A nanobody against a Shewanella DUF2384 domain

The surface covered by the binder was a largely helical face of a DUF2384 domain-containing protein from Shewanella, where hydrophobic side chains lay among polar and acidic ones. The structures and binding outcomes described here were all computed, and none was measured.

Target sequence: MKNVNELDEHSLNVGLKTVLTILDKWGCASQDVAKLLLMPNYDSTRCYEAKGLSEAQIIRLSYILNIHTSLKCYFSNPDNVYGFMNMKNSNPPFYGKKPLDVLINGTEQEFEVVMNALDSLIIR

Starting nanobody: QVQLVESGGGLVQPGGSLRLSCVDSRSGFGVRDKNWYRQAPGKERELVAALTRLGGTDYADSVKGRFTISRDNAKNTVYLQMRDLKPEDTAVYYCNLFLKPLGVRTPWGQGTQVTVSS

In silico complex, binder last:
């Protein structure tokens, strides 16, 4: 797939590393990362590169980066920035679930729904 | 492998208006920044209008005040409303979507020709 050129590959590697760091700070286990990033054999002890990522995986990275950006814009306290996704949330669209679990158990549509919910916090 | 499909171009007199559309049926439309570019014969492709995911806009100086970029996420469509068209706006117009944090662009579509002449 020719969606990535040489310059994009460097940025993708930085993005992948950043996302893996974010997911660790959100409290994801390896099996959660595997589901979130469509990496069924994910092992936190291995070094991963962006080369060979599918478009679907790249889109997942983008959603997570944008969700994190919105959290950073809304919260000043790091405990809330990194903790929000792993806390049960009674508000729509979470309905008592953790936002992280909505993503882990969902499709790309759930990523969009969660991202839009967080965007609403910072756009209002 | 569905690509971006640009449409809405045509022949128009100076001072006229056109609305260009770009439909992208790929996943991730809502997370991508939306851009319009144009390329006149013998010239390099240039950015004309940009719309960030959160709604921020930017325009080339040559079109500022005359062109408006917008989107309809439900239809996976980005628009370029062009008003007060001038002969120098004659070009093939391309839509291109961009994952800014990652530096990834969609492949280029075929574009849509806009010709401004009397």

Residues are numbered sequentially along each chain, without an antibody scheme. The binder's CDR1 lay against the target's Glu55, Ser62, Tyr63, Glu108 and Met115, its CDR2 against Asn66, Met115, Asp119 and Ile123, and its CDR3 against Leu12, Ile58, Ile59, Ser62 and Leu65. Each variant was made from and compared with the reference, the best design so far.

The first variant changed CDR1 glycine 28, whose backbone hydrogen-bonded to the target's Glu108, to serine. Grafting this onto the reference loosened its predicted grip. The binder shifted, the serine rested against the target's Glu112, and the binder's Arg32 lost its salt bridge to Glu55. Even a small side chain apparently disturbed the seating of the loop.

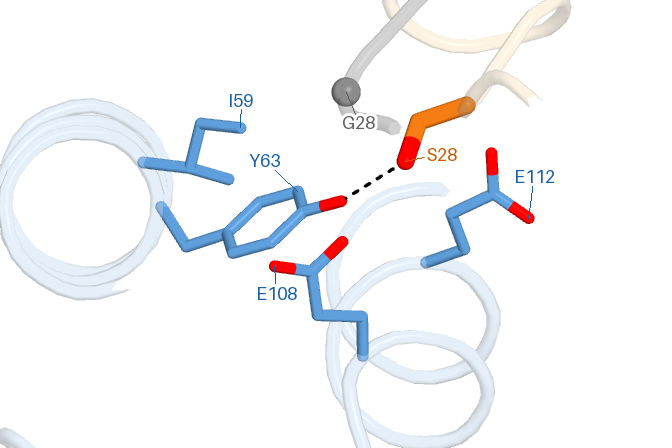
Glycine 28 to serine near Ile59, Tyr63, Glu108 and Glu112, with the old residue gray, the new one orange and target residues blue. Here and below, any dashes link polar atoms that lie close in one sampled model; a bond that most other predictions lack is treated as absent in the text.

Glycine 28 to phenylalanine placed a ring at the same contact with the target's Glu108. Due to this substitution, the modelled interaction was undermined. The binder could not be placed reliably, so crowding is only a possible explanation.

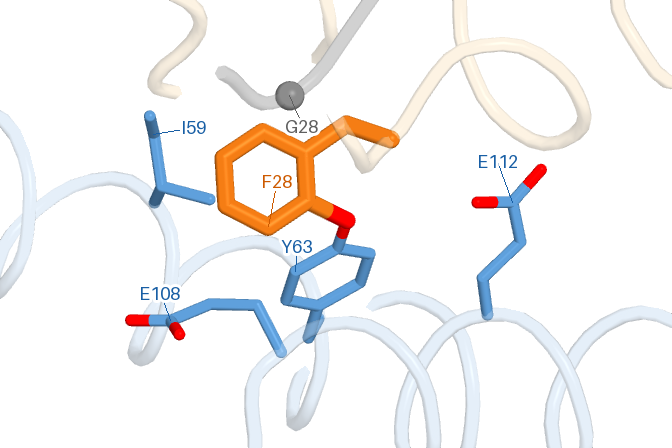
Glycine 28 to phenylalanine near the target's Ile59, Tyr63, Glu108 and Glu112.

In CDR2, arginine 53 hydrogen-bonded to the target's Asn66, lay against Met115 and formed a salt bridge with Asp119. When the binder was modified from arginine 53 to methionine, its predicted affinity fell. No dependable arrangement emerged, but methionine offers length without arginine's polar end, which may have mattered.

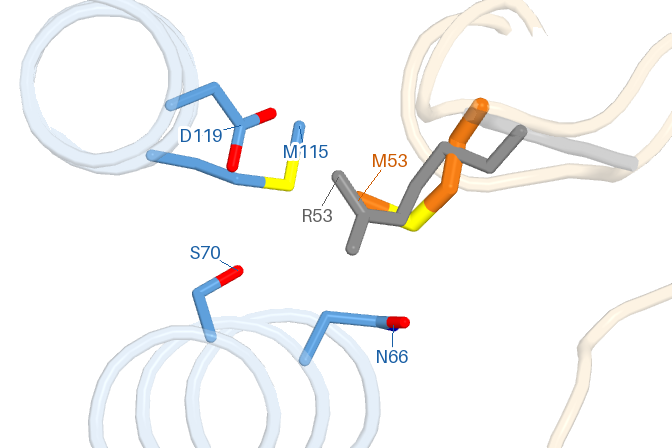
Arginine 53 to methionine near the target's Asn66, Ser70, Met115 and Asp119.

The next variant combined arginine 32 to leucine with leucine 102 to isoleucine. The arginine had paired with the target's Glu55, and the CDR3 leucine had nestled among Leu12, Ile58, Ser62 and Leu65. In the presence of both substitutions, predicted binding was greatly diminished. The binder's position was uncertain, and the lost charge could not be separated from the altered branching.

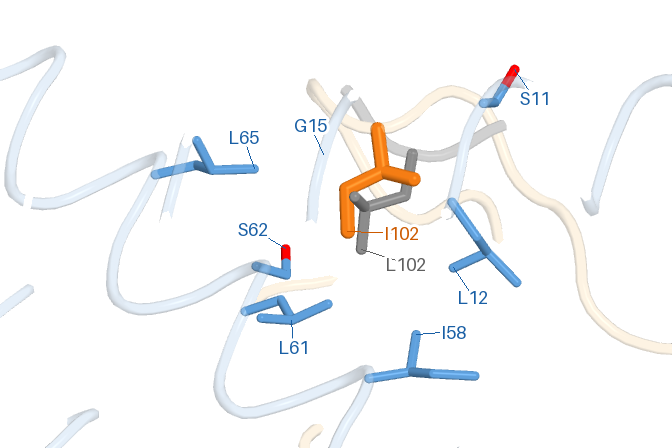
Leucine 102 to isoleucine near the target's Ser11, Leu12, Gly15, Ile58, Leu61, Ser62 and Leu65.

Proline 107 to glycine altered a CDR3 residue with no consistent target contact. According to the prediction, this made the binder no better or worse at holding the target. The glycine merely grazed the target's Val4, suggesting a peripheral position. The starting design remained the reference.

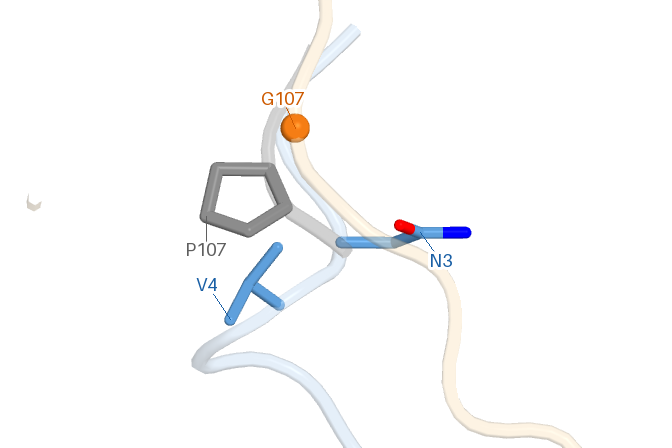
Proline 107 to glycine near the target's Asn3 and Val4.

Serine 27, which brushed the target's Ile59 and Glu108, was changed to asparagine, together with glycine 28 to tyrosine at the Glu108 hydrogen bond. Grafting the pair onto the reference loosened its computed grip. The binder moved, leaving the asparagine just within reach of the target's Gln109 and Glu112 and the tyrosine against Glu108. The binder's Arg32 again parted from Glu55.

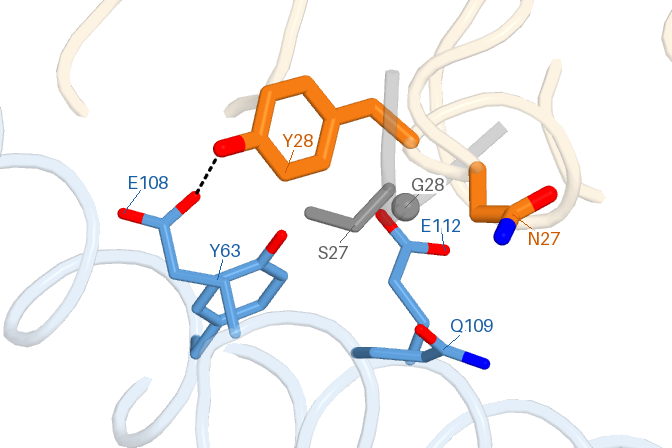
Serine 27 to asparagine and glycine 28 to tyrosine near the target's Tyr63, Glu108, Gln109 and Glu112, with the old binder overlaid on the new pose.

Glycine 28 to tyrosine was then made alone, at that same hydrogen bond. Due to this substitution, the predicted interaction was undermined. The ring met the target's Ile59, Tyr63 and Glu108, but the binder shifted, losing the Arg32 salt bridge and the contacts of its Val31 and Leu102 with Ser62. Local packing seemingly came at the neighbors' expense.

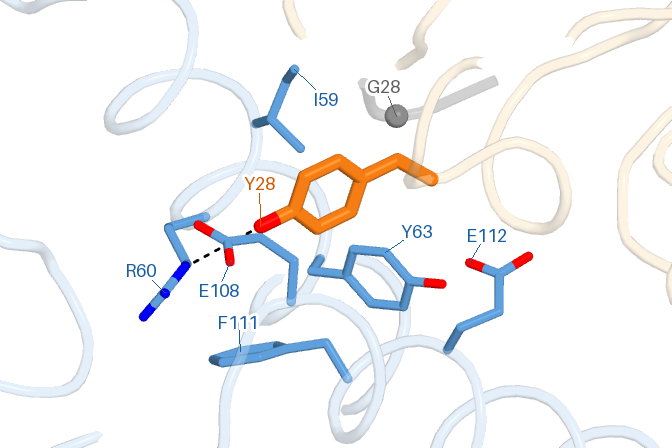
Glycine 28 to tyrosine near the target's Ile59, Arg60, Tyr63, Glu108, Phe111 and Glu112.

Through glycine 28 to isoleucine and arginine 32 to leucine, the binder was modified at its contacts with the target's Glu108 and Glu55, and its expected affinity fell. No trustworthy placement was found. Both substitutions brought nonpolar groups toward acidic residues, but their shares in the outcome were unknown.

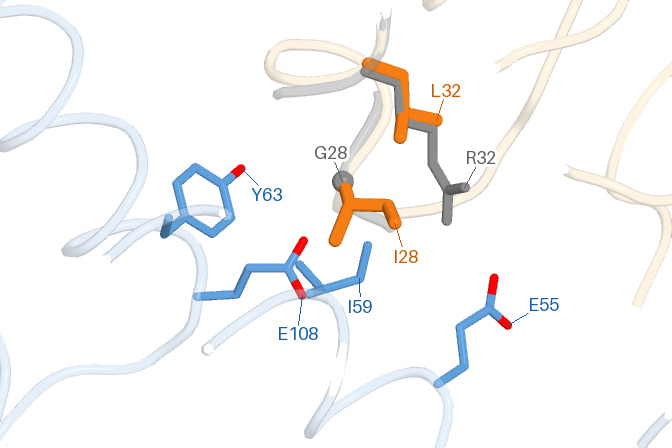
Glycine 28 to isoleucine and arginine 32 to leucine near the target's Glu55, Ile59, Tyr63 and Glu108, with the variant overlaid on the earlier pose.

Arginine 53 to asparagine shortened the side chain that reached the target's Asn66, Met115 and Asp119. In its presence, modelled binding appeared unaffected. The salt bridge vanished, but the Asn66 hydrogen bond survived, while the binder's Asn73 gained one to Glu112 and its Val31 reached Ile59. Set beside methionine, this suggested that hydrogen bonding mattered more here than charge.

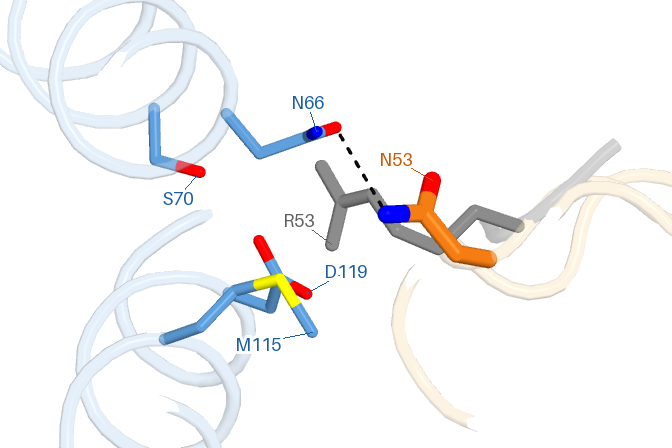
Arginine 53 to asparagine near the target's Asn66, Ser70, Met115 and Asp119.

Glycine 103 to isoleucine enlarged a CDR3 residue that skimmed the target's Asp8. According to the prediction, the binder held the target about as well as before. A backbone hydrogen bond to the target's Ser11 formed, but the side chain found no packing partner, which may explain the neutral result.

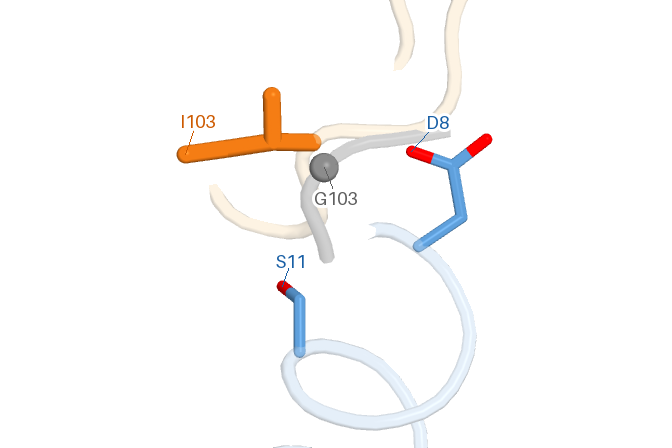
Glycine 103 to isoleucine near the target's Asp8 and Ser11.

Proline 107, still without a steady partner, was changed to asparagine. Grafting this onto the reference left its predicted grip essentially unchanged. The asparagine hydrogen-bonded to the backbone of the target's Asn3, but so near the chain end such a bond was probably worth little.

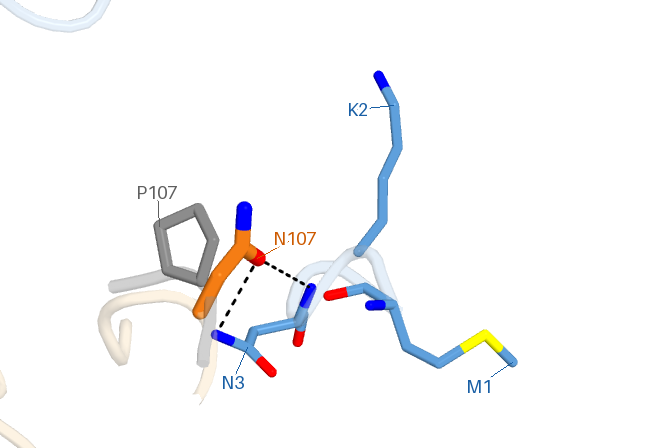
Proline 107 to asparagine near the target's Met1, Lys2 and Asn3.

Glycine 28 to serine was joined by arginine 53 to leucine, altering contacts with the target's Glu108, Asn66, Met115 and Asp119. Due to these substitutions, the computed interaction was severely undermined. The binder's placement was unresolved. Serine alone had cost less, so the leucine, whose side chain cannot hydrogen-bond, probably added to the loss.

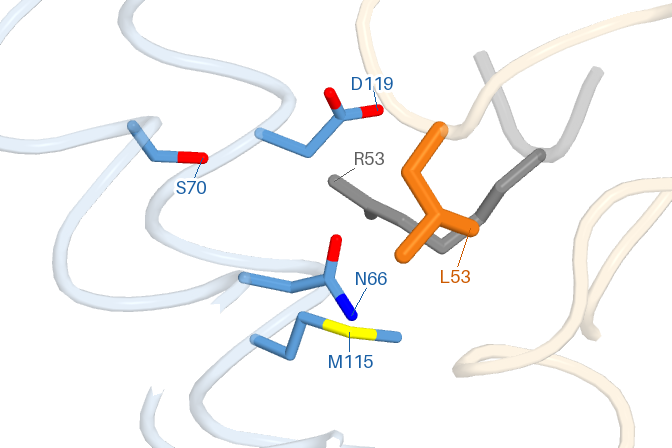
Arginine 53 to leucine near the target's Asn66, Ser70, Met115 and Asp119.

CDR1 glycine 30 lightly contacted the target's Glu112 and Met115. When the binder was modified from glycine 30 to serine, its predicted affinity rose, and this variant became the reference. The serine hydrogen-bonded to the target's Asn116 and, through both backbone and side chain, to Glu112. The binder shifted, with its Gly28 trading Glu108 for Glu112. A small hydroxyl evidently suited this polar patch.

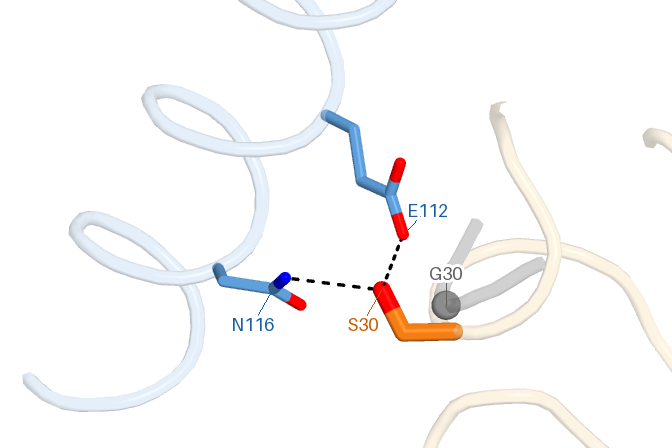
Glycine 30 to serine near the target's Glu112 and Asn116, with the old binder overlaid on the new pose.

Valine 31 to isoleucine and arginine 32 to tyrosine were made together. The valine now lay against the target's Glu112 and Met115, and the arginine only brushed Ile59 and Tyr63. In the presence of the pair, predicted binding appeared enhanced, and both were kept. The isoleucine fitted against the target's Ser62, Tyr63 and Met115, and the tyrosine against Ile59. As the binder resettled, its Gly28 returned to Glu108, while its Ser30 retained only the side-chain bond to Glu112. Fuller hydrophobic packing was a plausible cause, though neither substitution could be credited alone.

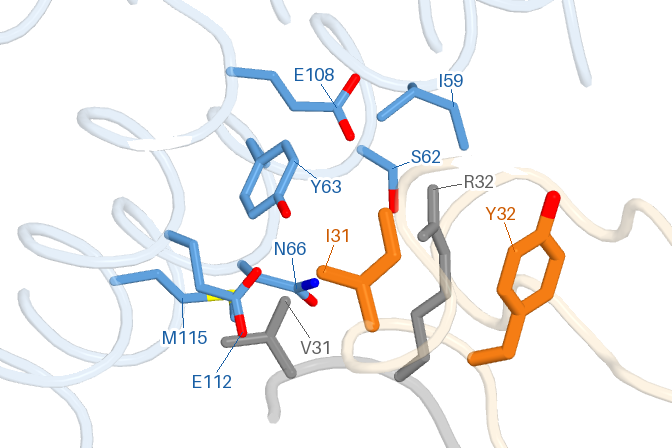
Valine 31 to isoleucine and arginine 32 to tyrosine near the target's Ile59, Ser62, Tyr63, Asn66, Glu108, Glu112 and Met115.

Proline 107, which in this reference rested on the target's Asn3, was changed to leucine. According to the prediction, this made the binder worse at holding the target, and the proline stayed. The leucine scarcely reached the target's Val4. The binder's Leu102 lost contact with Gly15, and its Val104 exchanged Leu7 for Asp8. A position tolerant in the earlier pose had perhaps come to support the loop.

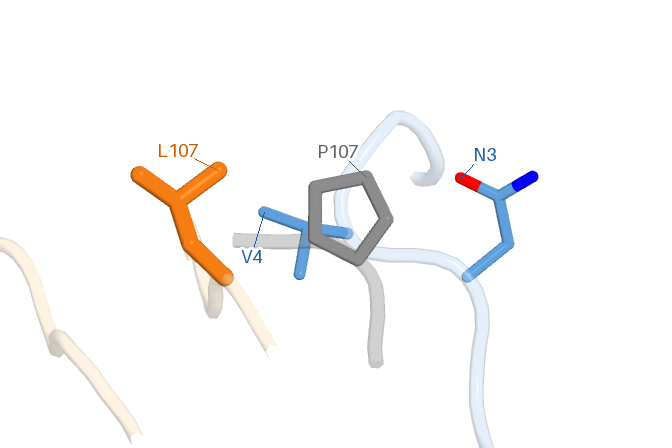
Proline 107 to leucine near the target's Asn3 and Val4.

CDR3 proline 101, which lay against the target's Leu65, was changed to leucine. Grafting this onto the reference improved its predicted grip, and it was kept. The leucine covered the target's Leu65 and Asn66, and the binder's Arg53 regained its hydrogen bond to Asn66. The longer side chain probably extended the packing along this helix.

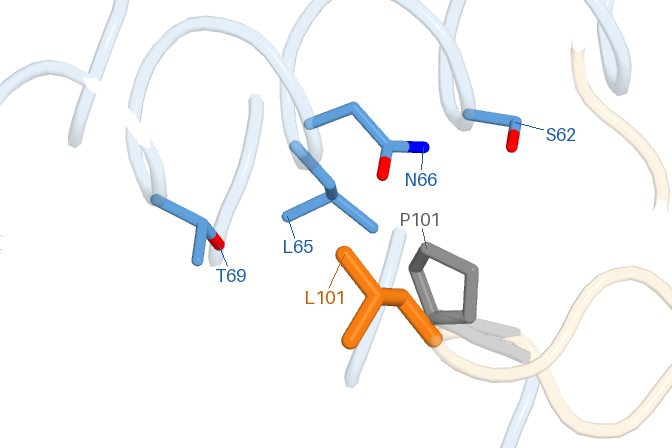
Proline 101 to leucine near the target's Ser62, Leu65, Asn66 and Thr69.

This variant, carrying Ser30, Ile31, Tyr32 and Leu101, was the best overall. It was predicted to bind far better than the starting nanobody, although confidence in its interface was moderate.

Final sequence: QVQLVESGGGLVQPGGSLRLSCVDSRSGFSIYDKNWYRQAPGKERELVAALTRLGGTDYADSVKGRFTISRDNAKNTVYLQMRDLKPEDTAVYYCNLFLKLLGVRTPWGQGTQVTVSS

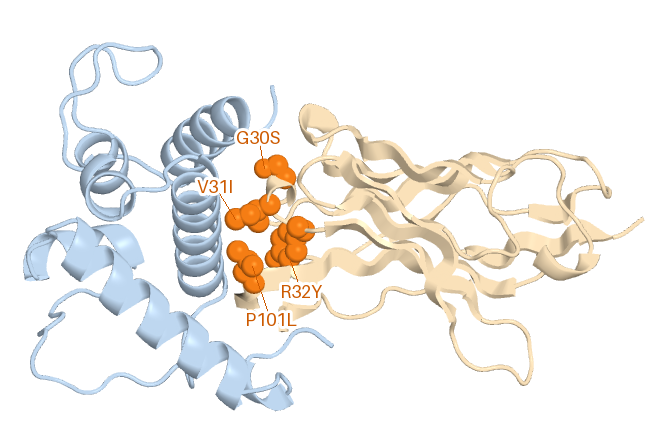
The final complex, with the target pale blue, the binder pale orange and the side chains that differ from the start as orange spheres.

The predictions favored hydrophobic coverage of the target's helix from Ile59 to Asn66, supplied by the binder's Ile31, Tyr32, Leu99, Leu101 and Leu102, with Leu102 also reaching Leu12 and Leu54 covering Ile123. Around this core, they favored glycine at binder position 28 for its backbone bond to Glu108, a small hydroxyl at 30 facing Glu112, and a hydrogen-bonding side chain at 53 facing Asn66. The binder's Arg26 kept a salt bridge to Glu55 but was never varied. They disfavored every side chain tried at 28, nonpolar residues at 53 and leucine at 107, while leucine at 32 and isoleucine at 102 fared poorly but were tried only in combinations. Extra hydrogen bonds near the target's amino terminus brought no predicted gain.